Engineer: The surface this nanobody covers is a patch of helices and loops on a rhodanese domain-containing protein from Geobacteraceae. Both chains are numbered sequentially, without an antibody numbering scheme.

Target: MKYVSALLIILTPSFLSAGQIPTVCHNELASWIKANKKLSIVDIQNAEGFRAHNYDHSLAAGNDPARLKKIAARLRSTKGRVIVVSATGGNDAVHAAESLERGGVQHSRILVLEGGMEAAAKNAACECCKPAQSGKTE

Starting binder: EVQLVESGGGLVQPGGSLRLSCVGSGRTFSTYSVGWYRQAPGQEPEFLARINTEGSTYYADSVKGRFTISRDLAKSTVYLQMDYLKPEDTAVYYCNANNLLLGQDAWGQGTQVTVSS

Predicted complex (target, then binder):
């Protein structure tokens, strides 16, 4: 009797929803806000979502490319991180982040809120902010 | 965790007015964004108005111009002034308080508003 032992190594990408733009967990964003770190929040939710939950002092862009362009122009001259928030933190947030970058906001400043406002509002567990390594950090 | 108590509901004639109150417990209530929602039987909850901690206000289009949200920090109370009431305003009205920095989202038990001739 012979047995075969196969070691299947599966490489799974951890960044499908955010693409090349890193994410931040709502708990870490909250700690940055409480610490008065320099940052800007760009909110791309529709009017209903924004009215239900929004961070104080957020720049409300909605799904309006012209408003995103104006926000990018304003943010070029600021310092600190730029956090893009959407309802779920999906492709719409990534596309808005790419638009801000095209508008002159430095790539290294831009993060997407993991799980969006829905995750933040219900205090959902986060797996955000992982570095390039494949291991989990808790 | 903040606790919320709504009051001020009741029966009112079309064209009348009511003021709802949402009283929040605890010192941290001033750090909560507070909103009003309503739900009629068999319908999804509807957003009405919200006031943030810095005083910004937001309204649903359905009530803009008729409803006014305001806040009295000394009394830990948020008000919803409802004017020109219509039969379609009949619902249970709920107060919501959220604080995204604390990860808290609280609801009151609701107060009934009935607009009927």
């Amino acid at each position: 009797m012979k047995y075969v032992s196969a070691l299947l190594i599966i490489l799974t990408p951890s960044f499908l929803s955010a693409g090349q733009i890193p994410t931040v967990c709502h708990n870490e964003l909250a700690s940055w806000i409480k610490a008065n770190k320099k940052l800007s929040i760009v909110d791309i939710q529709n009017a209903e979502g924004f009215r239900a939950h929004n961070y104080d002092h957020s720049l409300a862009a909605g799904n309006d490319p012209a408003r995103l362009k104006k926000i990018a122009a304003r943010l070029r001259s600021t310092k600190g991180r730029v956090i893009v928030v959407s309802a779920t933190g999906g492709n719409d947030a990534v596309h808005a982040a790419e638009s801000l970058e095209r508008g002159g906001v430095q790539h290294s400043r831009i993060l997407v809120l993991e799980g969006g406002m829905e995750a933040a509002a219900k205090n959902a567990a986060c797996e955000c902010c992982k570095p390039a390594q494949s291991g989990k950090t808790e | 965790e903040v606790q919320l108590v709504e009051s001020g509901g009741g029966l009112v004639q079309p064209g009348g007015s009511l003021r709802l109150s949402c009283v929040g417990s605890g010192r941290t209530f001033s750090t909560y964004s507070v909103g009003w929602y309503r739900q009629a039987p068999g319908q999804e909850p509807e957003f009405l108005a919200r006031i943030n901690t810095e005083g910004s206000t937001y309204y649903a289009d359905s009530v803009k111009g008729r409803f006014t949200i305001s806040r009295d920090l000394a009394k830990s109370t948020v008000y919803l002034q409802m004017d020109y009431l219509k039969p379609e305003d009949t619902a249970v009205y709920y107060c919501n308080a959220n604080n995204l920095l604390l990860g808290q989202d609280a609801w009151g038990q609701g107060t009934q508003v009935t607009v009927s001739s």

Analyst: The binder's CDR2 lies along target residues Phe50 to His57. Its CDR3 reaches that stretch too, along with helical residues around Ala30 and Met117. All structures and binding effects here are computed, not measured.

Engineer: Leu101 in CDR3 rests against target Ala30, Ile33, Lys34 and Tyr55, and its backbone hydrogen-bonds to Lys34. Does L101Y reduce predicted binding?

Analyst: Yes, it reduces it. Tyrosine keeps Ala30 and Lys34 but loses Ile33, Tyr55 and the hydrogen bond. The larger, flat ring probably fits less well than branched leucine.

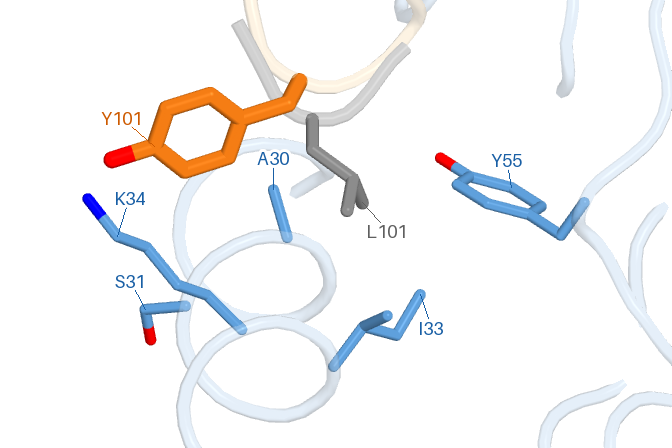
L101Y beside target Ala30, Ile33, Lys34 and Tyr55, with the old side chain gray, the new one orange and the target blue. In every panel, a dashed line is a polar contact in that particular model; the text goes by what most predictions agree on, which may be fewer bonds.

Engineer: Binder Leu100 lies among target His53, Asn54, Tyr55, Met117, Ala120 and Ala121. If L100I and L101D went in together, would the complex be more or less stable?

Analyst: Far less stable, by prediction, and the binder has no reliable placement. Aspartate brings charge to a largely nonpolar patch and isoleucine branches closer to the backbone, but their effects cannot be separated.

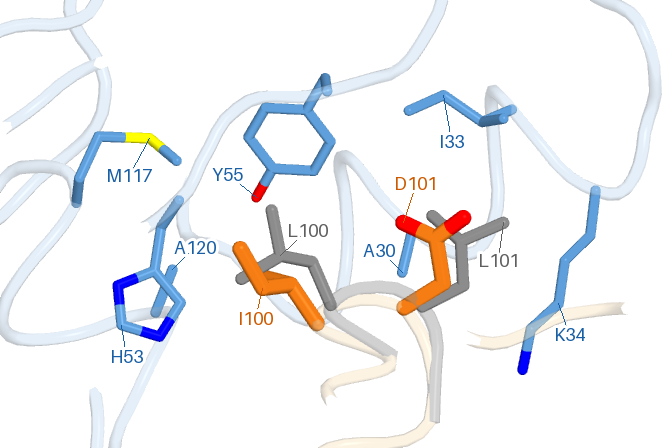
L100I and L101D laid onto the earlier pose, near target Ile33, Tyr55 and Met117.

Engineer: Asp105 in CDR3 only grazes target His53 and Ala121. Is the D105E variant expected to keep, gain or lose binding?

Analyst: It is likely to gain a great deal, and becomes the current lead. Glutamate merely brushes His53. Its extra carbon may help the acid reach that ring, but these contacts do not explain so large a gain.

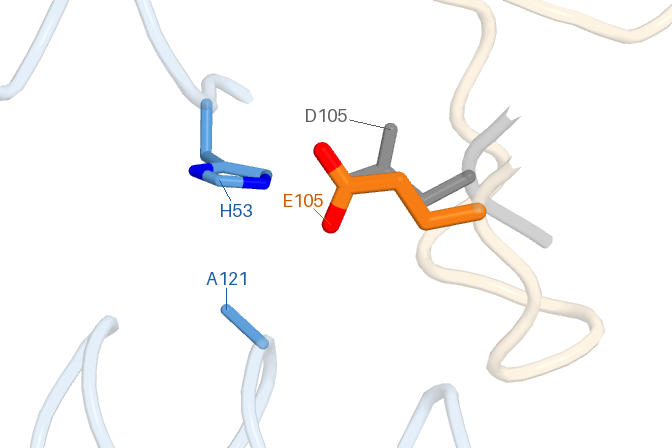
D105E with target His53 and Ala121.

Engineer: Asn52 in CDR2 hydrogen-bonds to target Asn54. In which direction does N52T push binding?

Analyst: Downward, in the prediction. Threonine only skims target Asn54 and Asp56, probably being too short to keep the bond. Binder Glu54 gains a hydrogen bond to target His57, which apparently does not compensate.

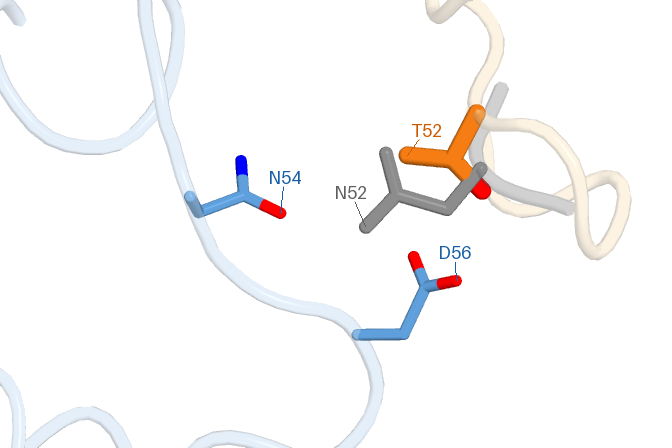
N52T with target Asn54 and Asp56.

Engineer: Does L101N, replacing the leucine against target Ala30, Ile33, Lys34 and Tyr55, reduce binding?

Analyst: Yes, predicted binding falls sharply, and the pose becomes uncertain. Asparagine is near leucine in size but polar, which suggests that this patch needs a hydrophobic partner.

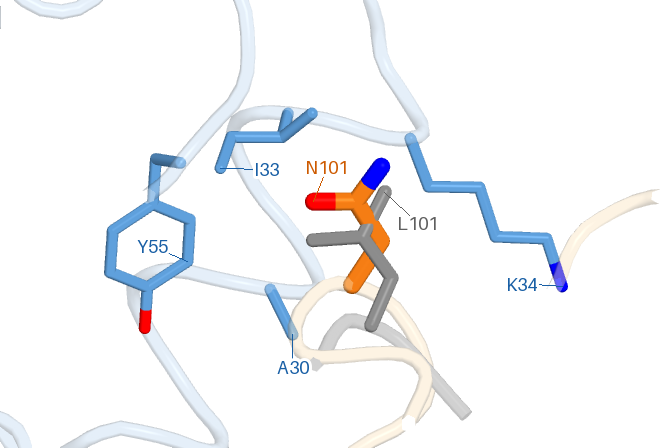
L101N with target Ala30, Ile33, Lys34 and Tyr55.

Engineer: In CDR3, Gly103 just reaches target Asn123, and Gln104 has no lasting contact. Would G103F with Q104E make the complex more or less stable?

Analyst: More stable, as modelled, so both mutations join D105E in the current lead. Phe103 lies against target His26, Asn27 and Asn123, while Glu104 makes no consistent contact. The ring plausibly helps by covering surface that glycine leaves bare, though this pair does not isolate it.

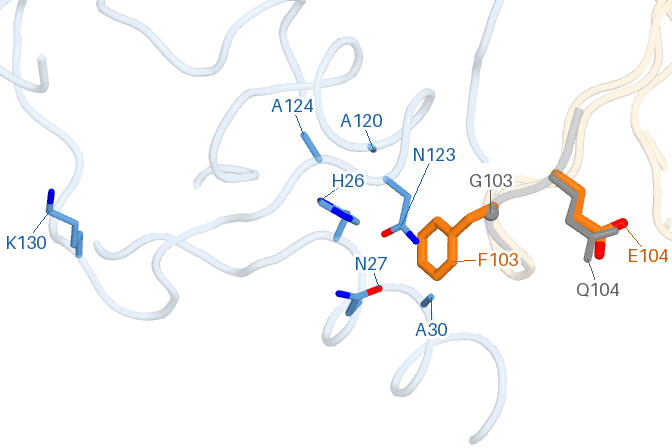
G103F and Q104E with target His26, Asn27 and Asn123.

Engineer: Binder Leu102 has only a glancing contact with target Lys34. Is L102I, combined with L101D at the Ile33 patch, expected to keep, gain or lose binding?

Analyst: It is likely to lose heavily, with no dependable pose. The cost of taking aspartate out of water is the likelier cause, but L102I may contribute.

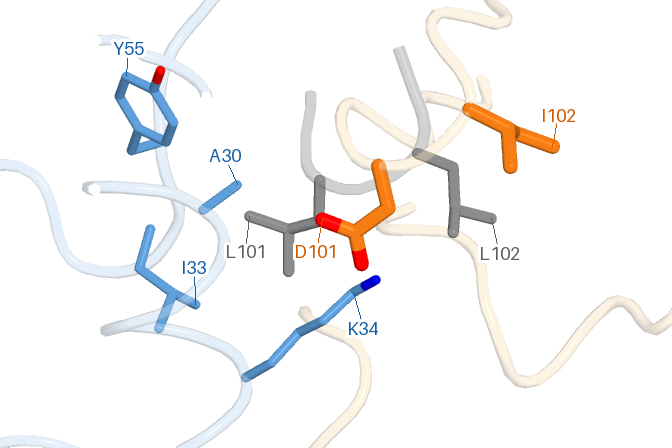
L101D and L102I with target Ala30, Ile33, Lys34 and Tyr55.

Engineer: Arg50 in CDR2 hydrogen-bonds to the backbone of target Arg51. In which direction do R50D and the same L101D push binding?

Analyst: Steeply downward in the model, which settles on no clear placement. Aspartate lacks arginine's reach and hydrogen-bond donors, but the leucine is gone too, so the blame cannot be divided.

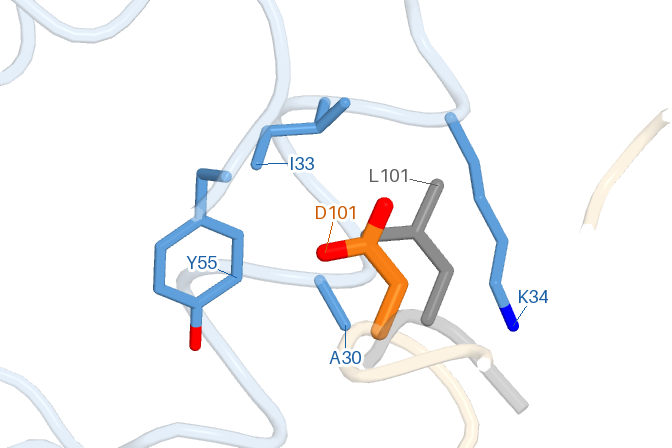
L101D laid onto the earlier pose, near target Ala30, Ile33, Lys34 and Tyr55.

Engineer: Thr53 in CDR2 hydrogen-bonds to target Asp56. Does T53Y, with L101E replacing the leucine beside target Ile33, reduce binding?

Analyst: Yes, greatly, by prediction, and the pose is unresolved. Tyrosine may be too long to preserve threonine's bond, and glutamate puts charge on the nonpolar patch. Either could be responsible.

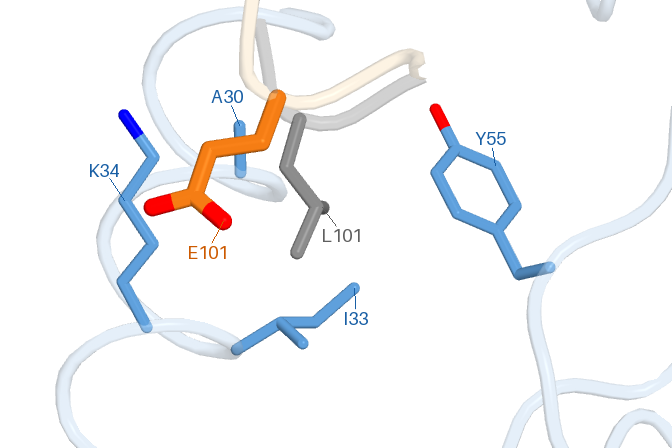
L101E laid onto the earlier pose, near target Ala30, Ile33, Lys34 and Tyr55.

Engineer: Binder Phe103 covers target His26, Asn27 and Asn123, while Leu101 holds its patch and its bond to Lys34. Would L101Q with F103Y make the complex more or less stable?

Analyst: Much less stable, as computed. Gln101 only brushes target Ala30, Ile33 and Tyr55, and the Lys34 bond is gone. Tyr103 keeps His26 and Asn123 and adds a hydrogen bond to His26, but loses Asn27. The poorer packing at binder position 101 probably dominates, although tyrosine's own effect is unknown.

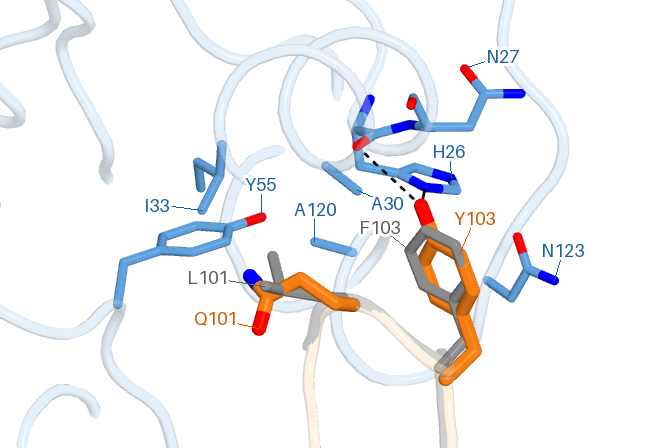
F103Y and L101Q with target His26, Ala30, Ile33, Tyr55 and Asn123.

Engineer: Asn98 in CDR3 hydrogen-bonds to the backbone of target Ala52 and leans on His53. Is N98G expected to keep, gain or lose binding?

Analyst: It is likely to lose a lot. Glycine makes no persistent contact, and binder Leu100 also loses target His53. The asparagine seems both to grip the target and to position the loop.

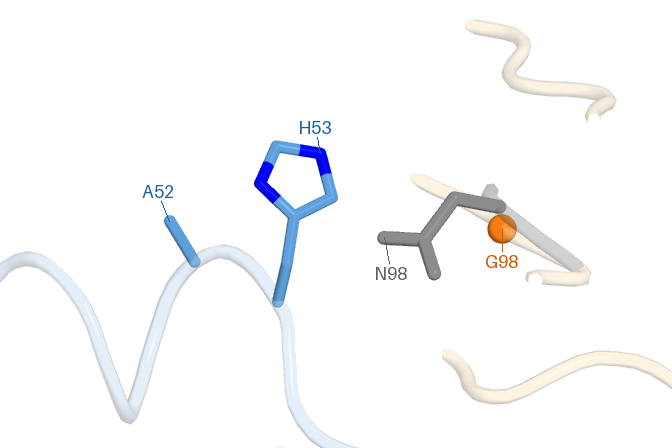
N98G with target Ala52 and His53.

Engineer: In the current lead, Leu101 still meets target Ala30, Ile33, Lys34 and Tyr55. In which direction does L101Y push binding in this background?

Analyst: Downward again, in the prediction. Here the ring keeps Ala30, Ile33 and Tyr55 but loses Lys34 and the backbone bond. In both backgrounds, tyrosine appears to satisfy only part of the site.

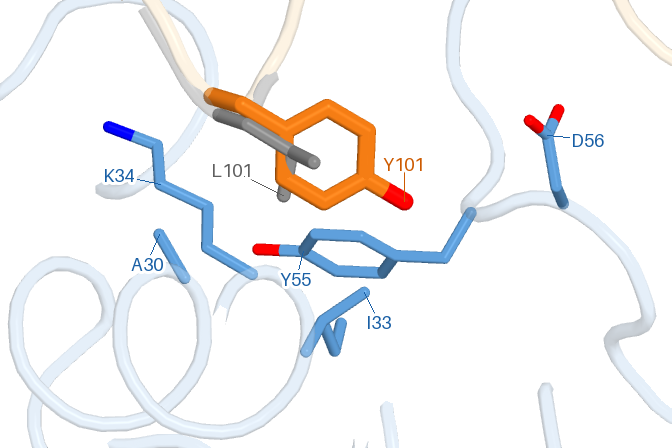
L101Y with target Ala30, Ile33, Lys34 and Tyr55.

Engineer: Binder Leu100 now sits against target His53, Asn54, Tyr55, Met117 and Ala121. Does L100G reduce binding?

Analyst: Yes, the predicted loss is large, and no trustworthy pose emerges. Removing the side chain probably leaves a gap between the target's loop and helix, and may loosen CDR3.

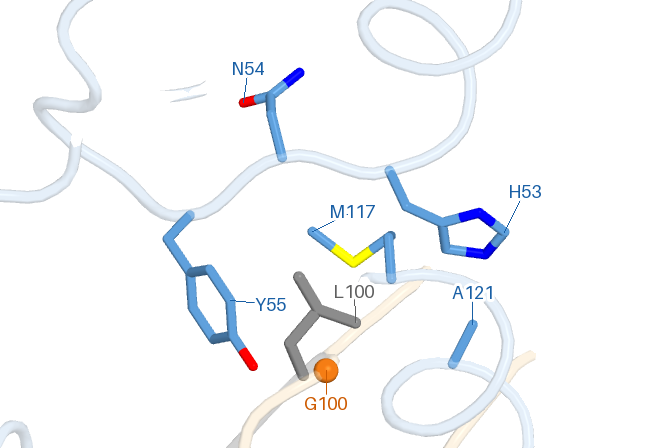
L100G laid onto the earlier pose, near target His53, Tyr55, Met117 and Ala121.

Engineer: In CDR2, Arg50 bonds to the backbone of target Arg51, and Tyr59 lightly touches that residue. Would R50E with Y59A make the complex more or less stable?

Analyst: Far less stable, as predicted, with the binder's placement in doubt. An acid might seem to suit target Arg51, but the original bond is to its backbone, and glutamate cannot replace arginine as a donor. Losing the tyrosine may also matter.

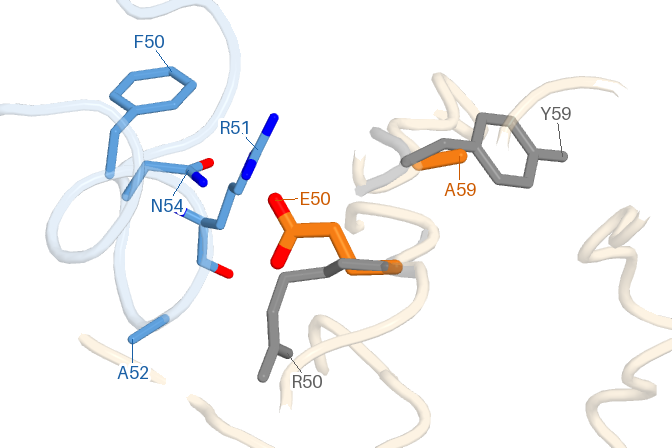
R50E and Y59A laid onto the earlier pose, near target Phe50, Arg51 and Ala52.

Engineer: Is F103S, replacing the ring against target His26, Asn27 and Asn123, expected to keep, gain or lose binding?

Analyst: It is likely to lose binding. Serine keeps Asn123 and hydrogen-bonds to the backbone of target Ala120, but leaves His26 and Asn27, and binder Leu101 loses its bond to target Lys34. The ring's broad contact seems worth more than the new bond.

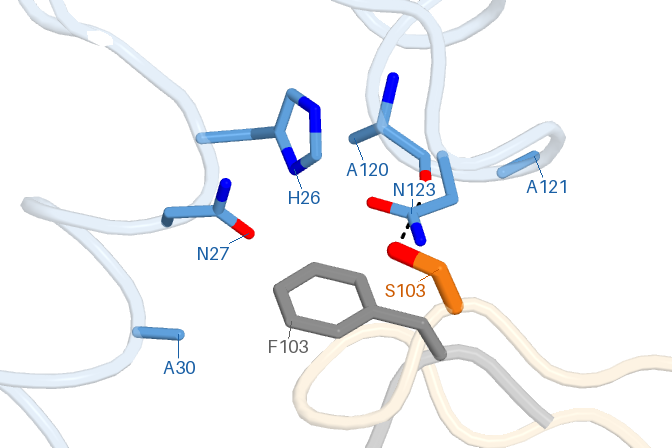
F103S with target His26, Asn27, Ala120 and Asn123.

Engineer: In which direction do L101A and F103N push binding, replacing the leucine by target Ile33 and the ring by His26?

Analyst: Strongly downward, as modelled. Ala101 scarcely reaches target Ala30, and Asn103 retains only Asn123. Binder Glu105 also loses a hydrogen bond to target His53 that it makes in the current lead. Shrinking both side chains probably uncovers too much surface.

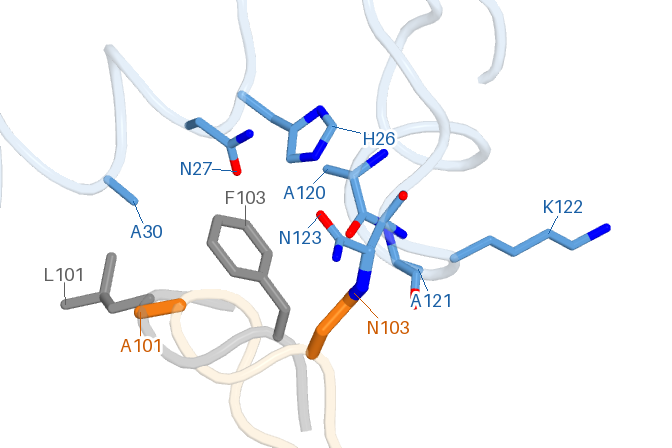
F103N and L101A with target His26, Asn27, Ala30 and Asn123.

Engineer: Which design is best overall?

Analyst: The one carrying G103F, Q104E and D105E. It is predicted to bind far better than the start, with a confidently modelled interface.

Final binder: EVQLVESGGGLVQPGGSLRLSCVGSGRTFSTYSVGWYRQAPGQEPEFLARINTEGSTYYADSVKGRFTISRDLAKSTVYLQMDYLKPEDTAVYYCNANNLLLFEEAWGQGTQVTVSS

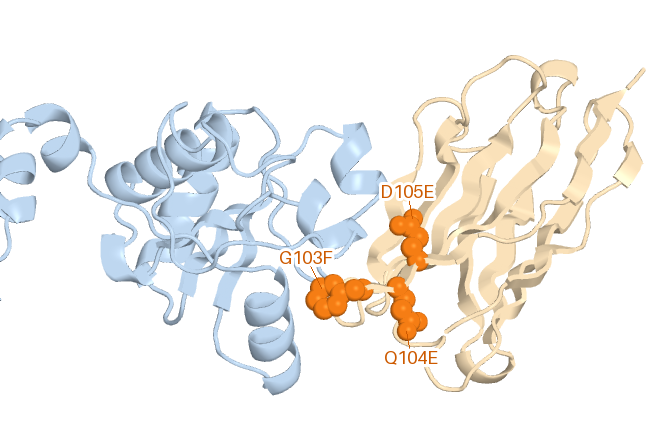
The final complex, with the target pale blue, the binder pale orange and side chains that differ from the start as orange spheres.

Engineer: What does this target want from a binder?

Analyst: The predictions favor a hydrophobic core in CDR3: Leu100 between target His53, Tyr55 and Met117, and Leu101 against Ala30, Ile33, Lys34 and Tyr55. They also favor a ring, Phe103, over target His26 and Asn27.

Around that core, they favor polar side chains of the proper reach: binder Asn98 to the target's Ala52 backbone, Asn52 to target Asn54, and Glu105 to target His53. Binder Arg50 and Thr53 supply further hydrogen bonds, though neither is changed alone, and Glu104 has no demonstrated role.

They disfavor glycine at binder positions 98 and 100, threonine at 52 and serine at 103. At 101, every variant with a polar, acidic, smaller or aromatic replacement is predicted to bind less well than with leucine.